# Nanobody swaps against an EthD domain-containing protein

The target was an EthD domain-containing protein from Skermanella.

Target sequence: MFTLALLLYRKPGTSTQEYQTYWHDVHGPIAAKIPGLKGYVQLHGQPDAEGNLPVDGIAQLTFDSEDAMKAGFGSPEGKAALDDVANFADTSRLVSVPVNPRTIV

Starting nanobody, numbered sequentially along the chain: EVQLVESGGGLVQPGRSLTLSCAASGFSFSENYAGWYRQAPGKQRELVAAILYETISYADSVKGRFTISRDNAKNSIYLQMNSLRPEDTALYYCAALVLIDGVFRFYWGQGTQVTVSS

Predicted complex (target, then binder):
Amino acid sequence: MFTLALLLYRKPGTSTQEYQTYWHDVHGPIAAKIPGLKGYVQLHGQPDAEGNLPVDGIAQLTFDSEDAMKAGFGSPEGKAALDDVANFADTSRLVSVPVNPRTIV
Amino acid sequence: EVQLVESGGGLVQPGRSLTLSCAASGFSFSENYAGWYRQAPGKQRELVAAILYETISYADSVKGRFTISRDNAKNSIYLQMNSLRPEDTALYYCAALVLIDGVFRFYWGQGTQVTVSS
């Protein structure tokens, strides 16, 4: 299994609600079509008392292997998902890191 | 080190054409999602055109007027902009999503200014 954590930041000038609604309702179904995707979790940030977030969200995507991940993002469906990121997230700050999820409870 | 260098911007009259170029080092355009973005003053940055392998997409506002292409031998992408309009005035950025040591990140050029004066 190969899991990515994608760090996402909302576009400047958009509200948290605008960002969360688009990500879940519009982008989510687009990204769910990526071939080979075995798991997809959206972790929506909860602003602090001042309305601030250090990161606006984390996308957790799971594939069978790194090669499966590359094939998924390299597909037409993967490209469509990448094109759509610019509609709700700040692409200048987008970064991903491979992770090993470890469930304790 | 990943680098992207744009060129080809300028001041042009409406209806004219420009070609933007972006040369890359540290990664291959042949294997990575890449494209052109633009940002007009006071506006959010928007996707103009993108390429990944054989798949190309365009913003609705530029379809039929702009063409993205890739030259793998020169490791460059281009944006041919025809029938330019004043609303195409913006700072145009070359960008790519690159996987290095297991980390995906967007890399950006400094941008090249396109001004279409009416």

All structures and binding outcomes here were predicted by computation, and none was measured in an assay.

## S57H + R105I

The candidate with S57H + R105I ranked far lower than the starting design. In the start, the binder's S57 in CDR2 hydrogen-bonded to target K79 and D83, while R105 in CDR3 lay against target V95. The candidate could not be placed reliably on the target. Histidine may have been too bulky for serine's polar site, but either swap could have caused the drop.

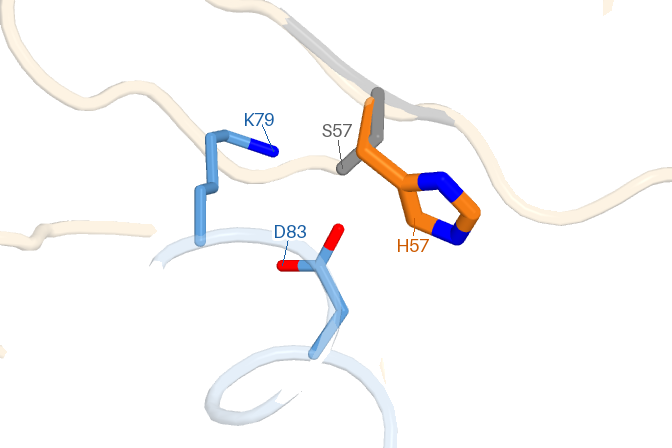
S57H laid onto the earlier pose, with the old side chain in gray, the new one in orange and target K79 and D83 in blue. Throughout, dashed lines are the polar contacts of just the one model drawn; the discussion ignores those that don't recur across predictions.

## L52H

L52H underperformed the start in silico. The original CDR2 leucine rested against target G74 and K79, and with histidine the binding pose became uncertain. A polar ring was probably a poor match for the glycine and the hydrocarbon stretch of the lysine.

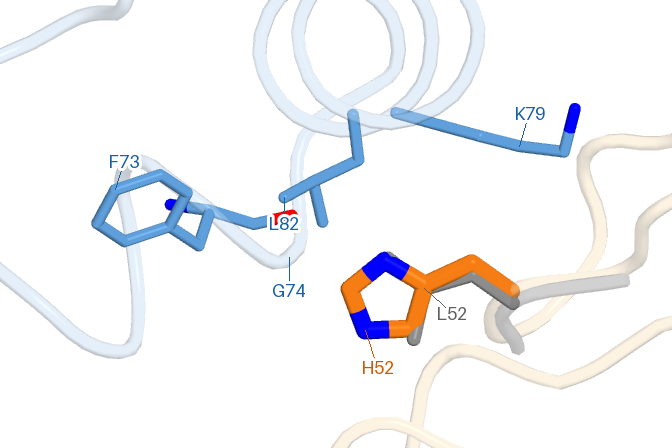
L52H beside target F73, G74, K79 and L82.

## Y53L + F106L

With Y53L + F106L, the nanobody was expected to be a much weaker binder than the start. Its Y53 in CDR2 had covered target G74, and F106 in CDR3 had met target T91 and L94. No dependable pose emerged. Flat rings may cover these surfaces better than leucine, although neither swap was tested alone.

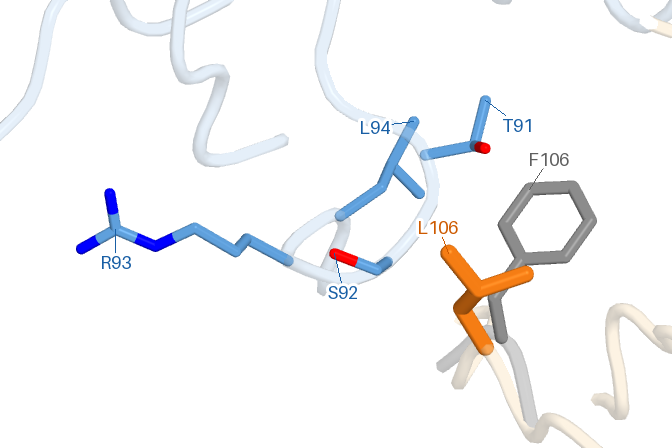
F106L laid onto the earlier pose, near target T91, S92, R93 and L94.

## L52I + F104M

L52I + F104M ranked far below the start. Binder F104 in CDR3 had contacted target M69 and S96, pairing its backbone with that of S96. At binder position 52, isoleucine moved the side-chain branch closer to the backbone, which may have spoiled the fit against target G74 and K79. Without a trustworthy pose, the cause remained open.

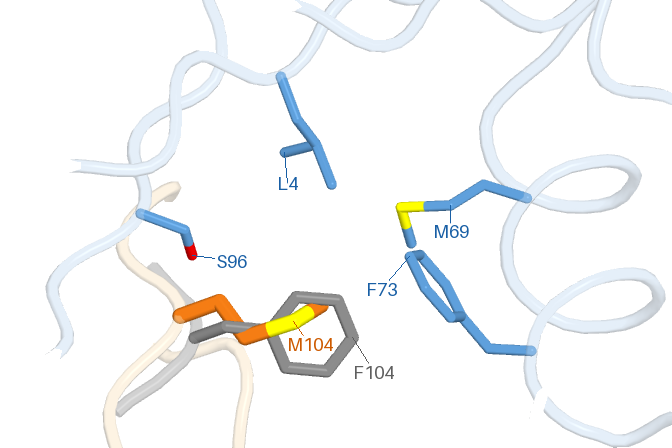
F104M among target L4, M69, F73 and S96.

## L52F + T55D

The CDR2 pair L52F + T55D ranked about level with the start and was not kept. Binder F52 retained the contacts with target G74 and K79 and also reached F73 and L82. Binder D55 touched target K79, as threonine had, and added P76. There appeared to be room for a larger hydrophobic group, but the wider contact brought no net gain.

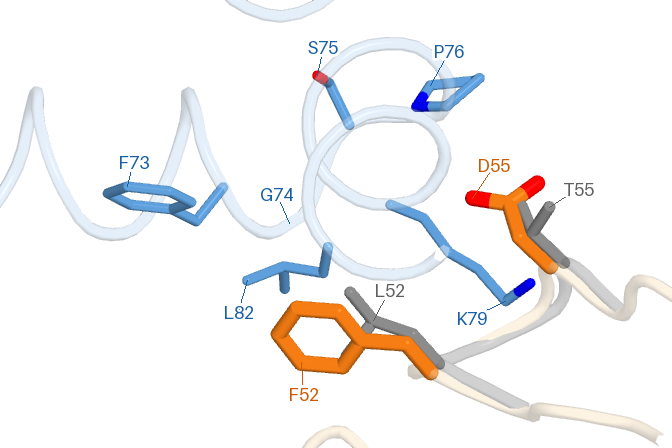
L52F + T55D with target F73, G74, P76, K79 and L82.

## V103L

V103L underperformed the start by a wide margin in silico. This CDR3 valine had only grazed target V95 and S96, and the leucine candidate had no reliable pose. Such light contacts did not explain the loss. Valine's preference for an extended backbone may have helped the neighboring binder residue 104 pair with the target strand.

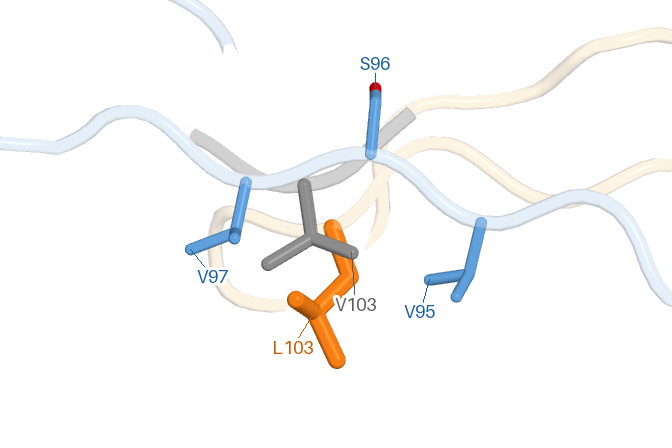
V103L alongside target V95, S96 and V97.

## Y53Q + L97I

A much weaker binder than the start was predicted for Y53Q + L97I. Binder Y53 had lain over target G74, and L97 in CDR3 had made a hydrophobic contact with target L82. The new complex could not be modelled with confidence. Losing the ring at 53 again coincided with a large drop, though the reshaped side chain at 97 could equally have been responsible.

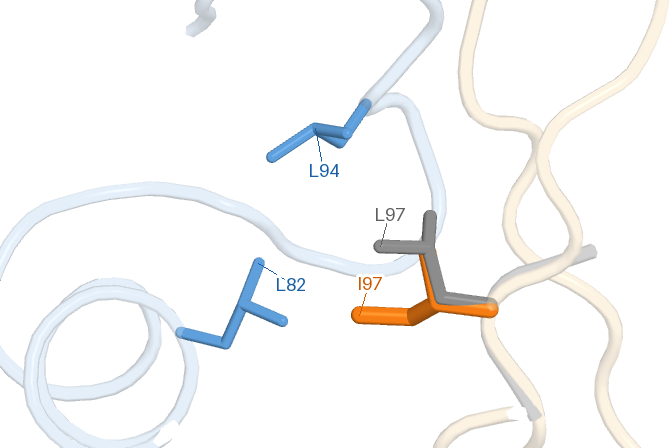
L97I laid onto the earlier pose, near target L82 and L94.

## I56W

I56W left the ranking essentially unchanged, and the start remained the running best. Both isoleucine and tryptophan at this CDR2 position merely brushed target K79, so the large ring apparently found little to engage. Elsewhere, binder F106 lost contact with target L94 at no evident cost.

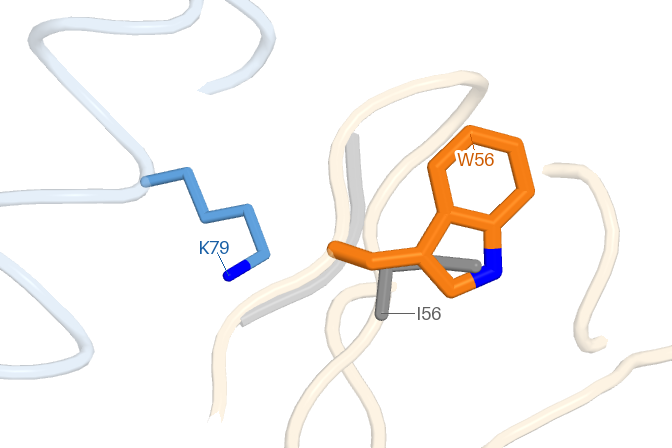
I56W near target K79.

## T55S

T55S performed on a par with the start in silico and was set aside. Serine sat against target K79 as threonine had, suggesting that the methyl group mattered little. The binder's framework residue Q44 also lost its hydrogen bond to target K11.

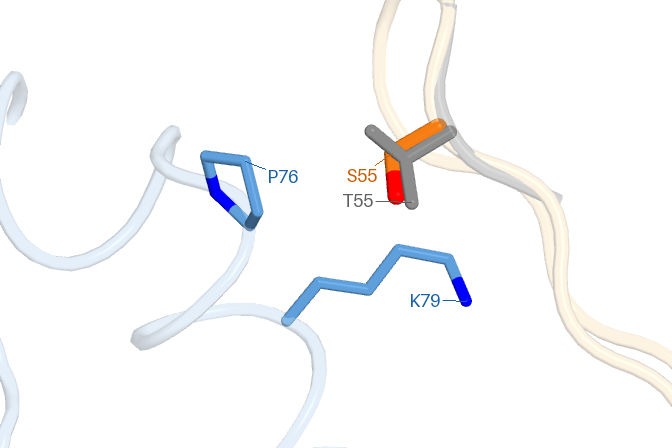
T55S beside target P76 and K79.

## L99Y + F104M

L99Y + F104M far outperformed the start in silico and became the running best. In CDR3, L99 had scarcely reached target E66 and K70. Y99 lay against E66, M69 and K70 and hydrogen-bonded to E66. Tyrosine plausibly suited this helix because its ring could cover nonpolar atoms while its hydroxyl met the acid.

Binder M104 kept the contact with target M69 and the backbone pairing with S96, and its packing shifted from S96 to F73. The new contacts made Y99 an attractive explanation, but neither swap was isolated. Methionine was evidently acceptable in this setting, which cast more suspicion on isoleucine in L52I + F104M.

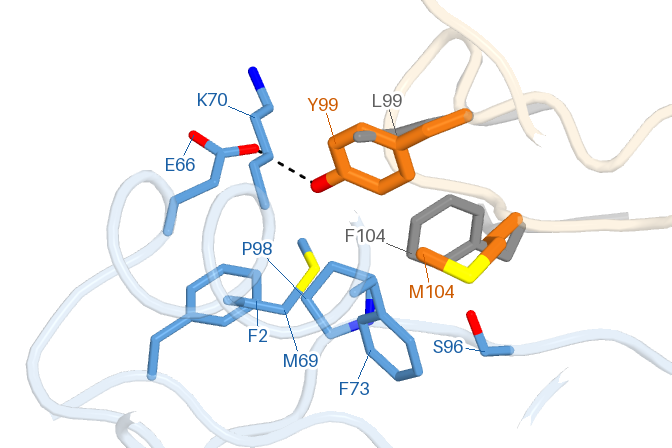
L99Y + F104M with target E66, M69, K70, F73 and S96.

## L52V

Against the new running best, L52V ranked far lower. Valine still touched target G74 and K79, and binder T55 gained a contact with target P76, so the contacts alone did not account for the fall. Valine and isoleucine both branch next to the backbone, whereas leucine and phenylalanine branch farther out. Together with the histidine result, this suggested a need for a nonpolar side chain without that early branch.

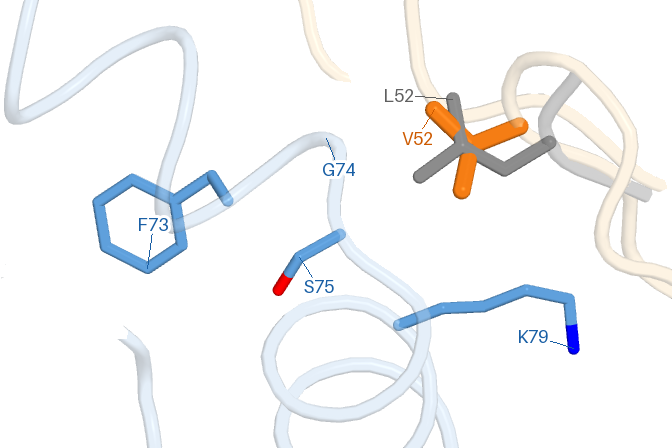
L52V near target F73, G74, S75 and K79.

## G102R

G102R was expected to give a stronger binder and was carried forward. The CDR3 glycine had made only glancing contact with target S96, V97 and P98, whereas arginine settled against P98. Its long side chain probably supplied a surface for the proline ring that glycine could not offer.

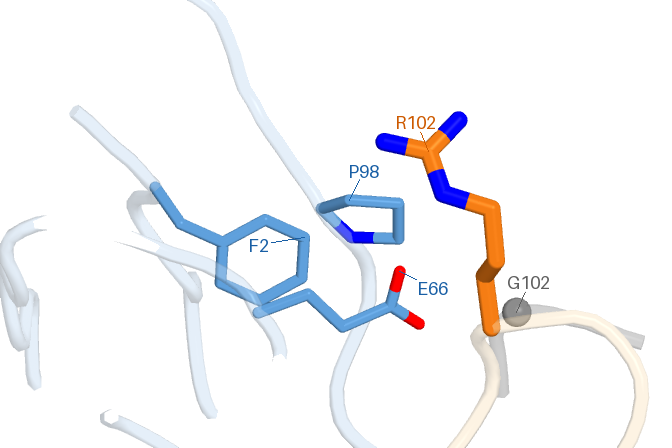
G102R with target F2, E66 and P98.

## V98L

V98L ranked higher and joined the running best. Neither residue at this CDR3 position made steady contact with the target. Elsewhere, binder R102 gained a salt bridge with target E66. Binder M104 lost a hydrogen bond to target S96, though their backbone pairing remained, and binder F106 lost contact with target L94. Leucine may have acted indirectly, adjusting the loop so that the arginine could reach the acid.

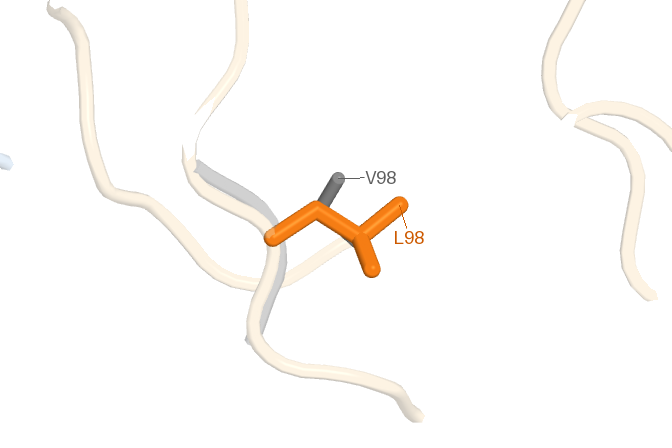
V98L, with no target residue close enough to be drawn.

## I56A

I56A made no appreciable difference to the ranking and was not adopted. Alanine, like isoleucine, only skimmed target K79. Binder Q44 gained contact with target P12 and M104 regained a hydrogen bond to target S96, while binder A50 lost its backbone hydrogen bond to target K79. With both alanine and tryptophan tolerated, size seemed unimportant at position 56.

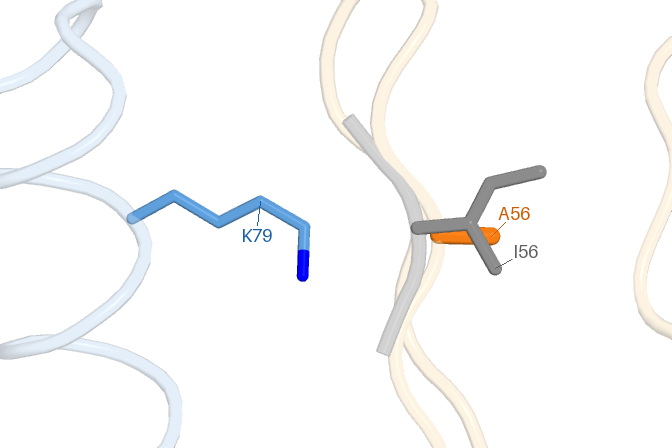
I56A near target K79.

## Y33L

Y33L fell far below the running best in silico. The CDR1 tyrosine had nestled against target K79, L82 and D83, hydrogen-bonding to both the side chain and the backbone of D83. The leucine candidate yielded no convincing pose, probably because it lacked both the broad ring and the hydroxyl.

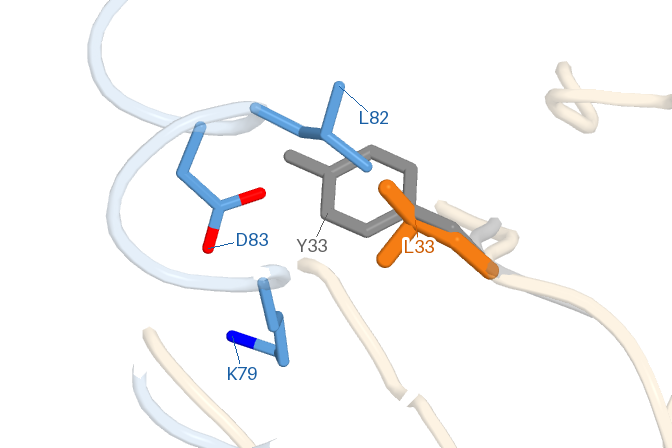
Y33L beside target K79, L82 and D83.

## S57T + R102G

The prediction for S57T + R102G was a weaker binder than the running best. Binder T57 preserved serine's hydrogen bonds to target K79 and D83 and added packing against D83. Returning binder position 102 to glycine removed the salt bridge with target E66 and most of the contact with P98. Binder Q44 also gained contact with target P12 and lost its hydrogen bond to K11. Given the earlier gain from G102R alone, losing arginine was the likelier cause.

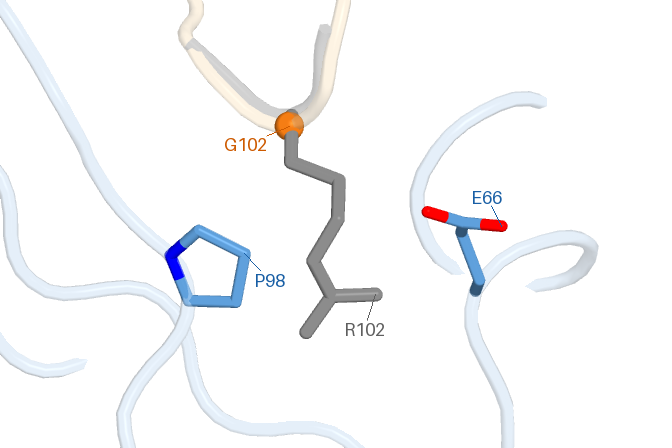
R102G with target E66 and P98.

## Y33F

Y33F ranked lower than the running best. Phenylalanine maintained the contacts with target K79, L82 and D83 but lost the hydrogen bonds to D83, while binder M104 regained one to target S96. The drop was smaller than with leucine, suggesting that the ring and the hydroxyl each contributed.

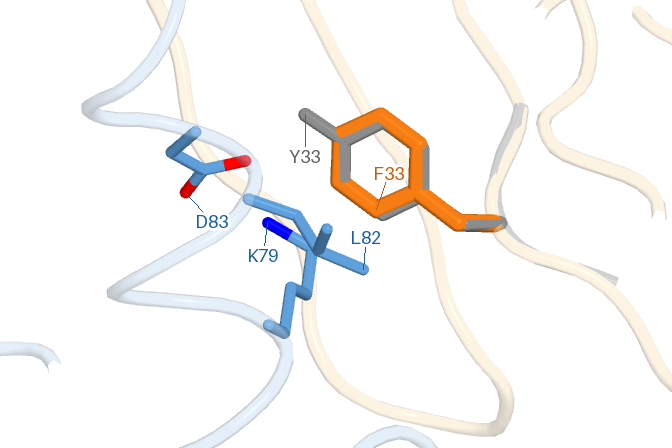
Y33F against target K79, L82 and D83.

## Y33Q + Y53T

Y33Q + Y53T greatly underperformed the running best in silico, and the pose shifted. Binder Q33 hydrogen-bonded to target D83 and the backbone of L82 but lacked tyrosine's packing. Binder position 53 left target G74, with threonine instead touching K79 and hydrogen-bonding to D83.

Binder Y37, E54 and R102 made new contacts with target S92, D83 and E66, respectively, while Q44 lost its hold on target K11 and P12. The added interactions apparently could not replace the aromatic packing and the original orientation, though the swaps' separate effects were unknown.

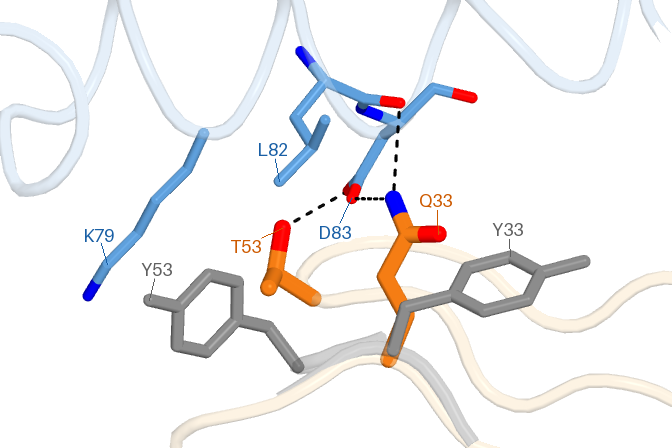
Y33Q + Y53T near target K79, L82 and D83, with the old binder laid onto the new pose.

## Y33G

With Y33G, far weaker binding was expected than for the running best. Glycine removed the whole side chain that had engaged target K79, L82 and D83, and no reliable pose was found. The result fitted the other swaps at this position, and extra backbone flexibility may have compounded the loss.

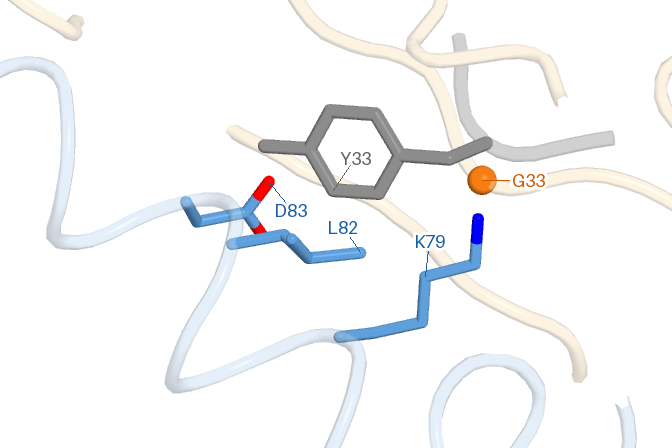
Y33G with target K79, L82 and D83.

## V98L + L99Y + G102R + F104M

The best design overall carried V98L + L99Y + G102R + F104M, all in CDR3. It ranked far higher than the start, and its interface was predicted with confidence.

Final sequence: EVQLVESGGGLVQPGRSLTLSCAASGFSFSENYAGWYRQAPGKQRELVAAILYETISYADSVKGRFTISRDNAKNSIYLQMNSLRPEDTALYYCAALLYIDRVMRFYWGQGTQVTVSS

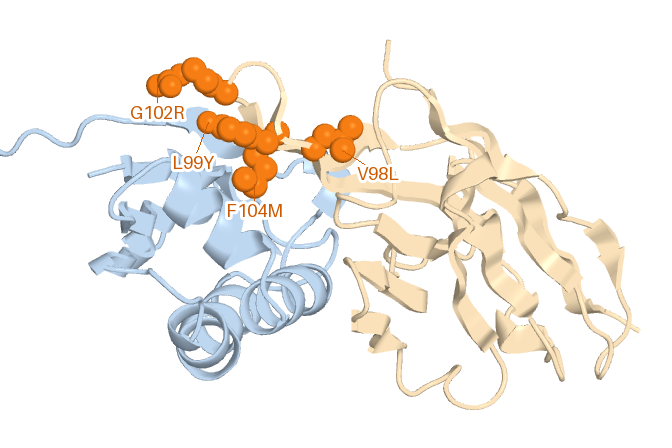
The whole final complex, with the target in pale blue, the binder in pale orange and the side chains that differ from the start as orange spheres.

At the target's K79, L82 and D83, the predictions favored aromatic packing combined with hydrogen bonding, best supplied by tyrosine at binder position 33. Nearby, they favored a nonpolar residue such as leucine at 52 and were consistent with a small hydroxyl side chain at 57. Binder positions 55 and 56 tolerated the changes tried.

Around target E66, M69, K70 and P98, the favored binder offered tyrosine at 99 and arginine at 102, with leucine at 98 probably helping indirectly. Binder M104 covered target M69 and F73 while pairing its backbone with S96. Framework residues Q44, L47 and W108 also contacted the target but were never varied.

The predictions argued against removing the ring or hydroxyl at binder position 33, placing histidine or an early-branching side chain at 52, returning 102 to glycine, or exchanging V103 for leucine. Binder Y53, L97, R105 and F106 were changed only in pairs that ranked far lower, so the cautious choice was to keep rings at 53 and 106, leucine at 97 and arginine at 105.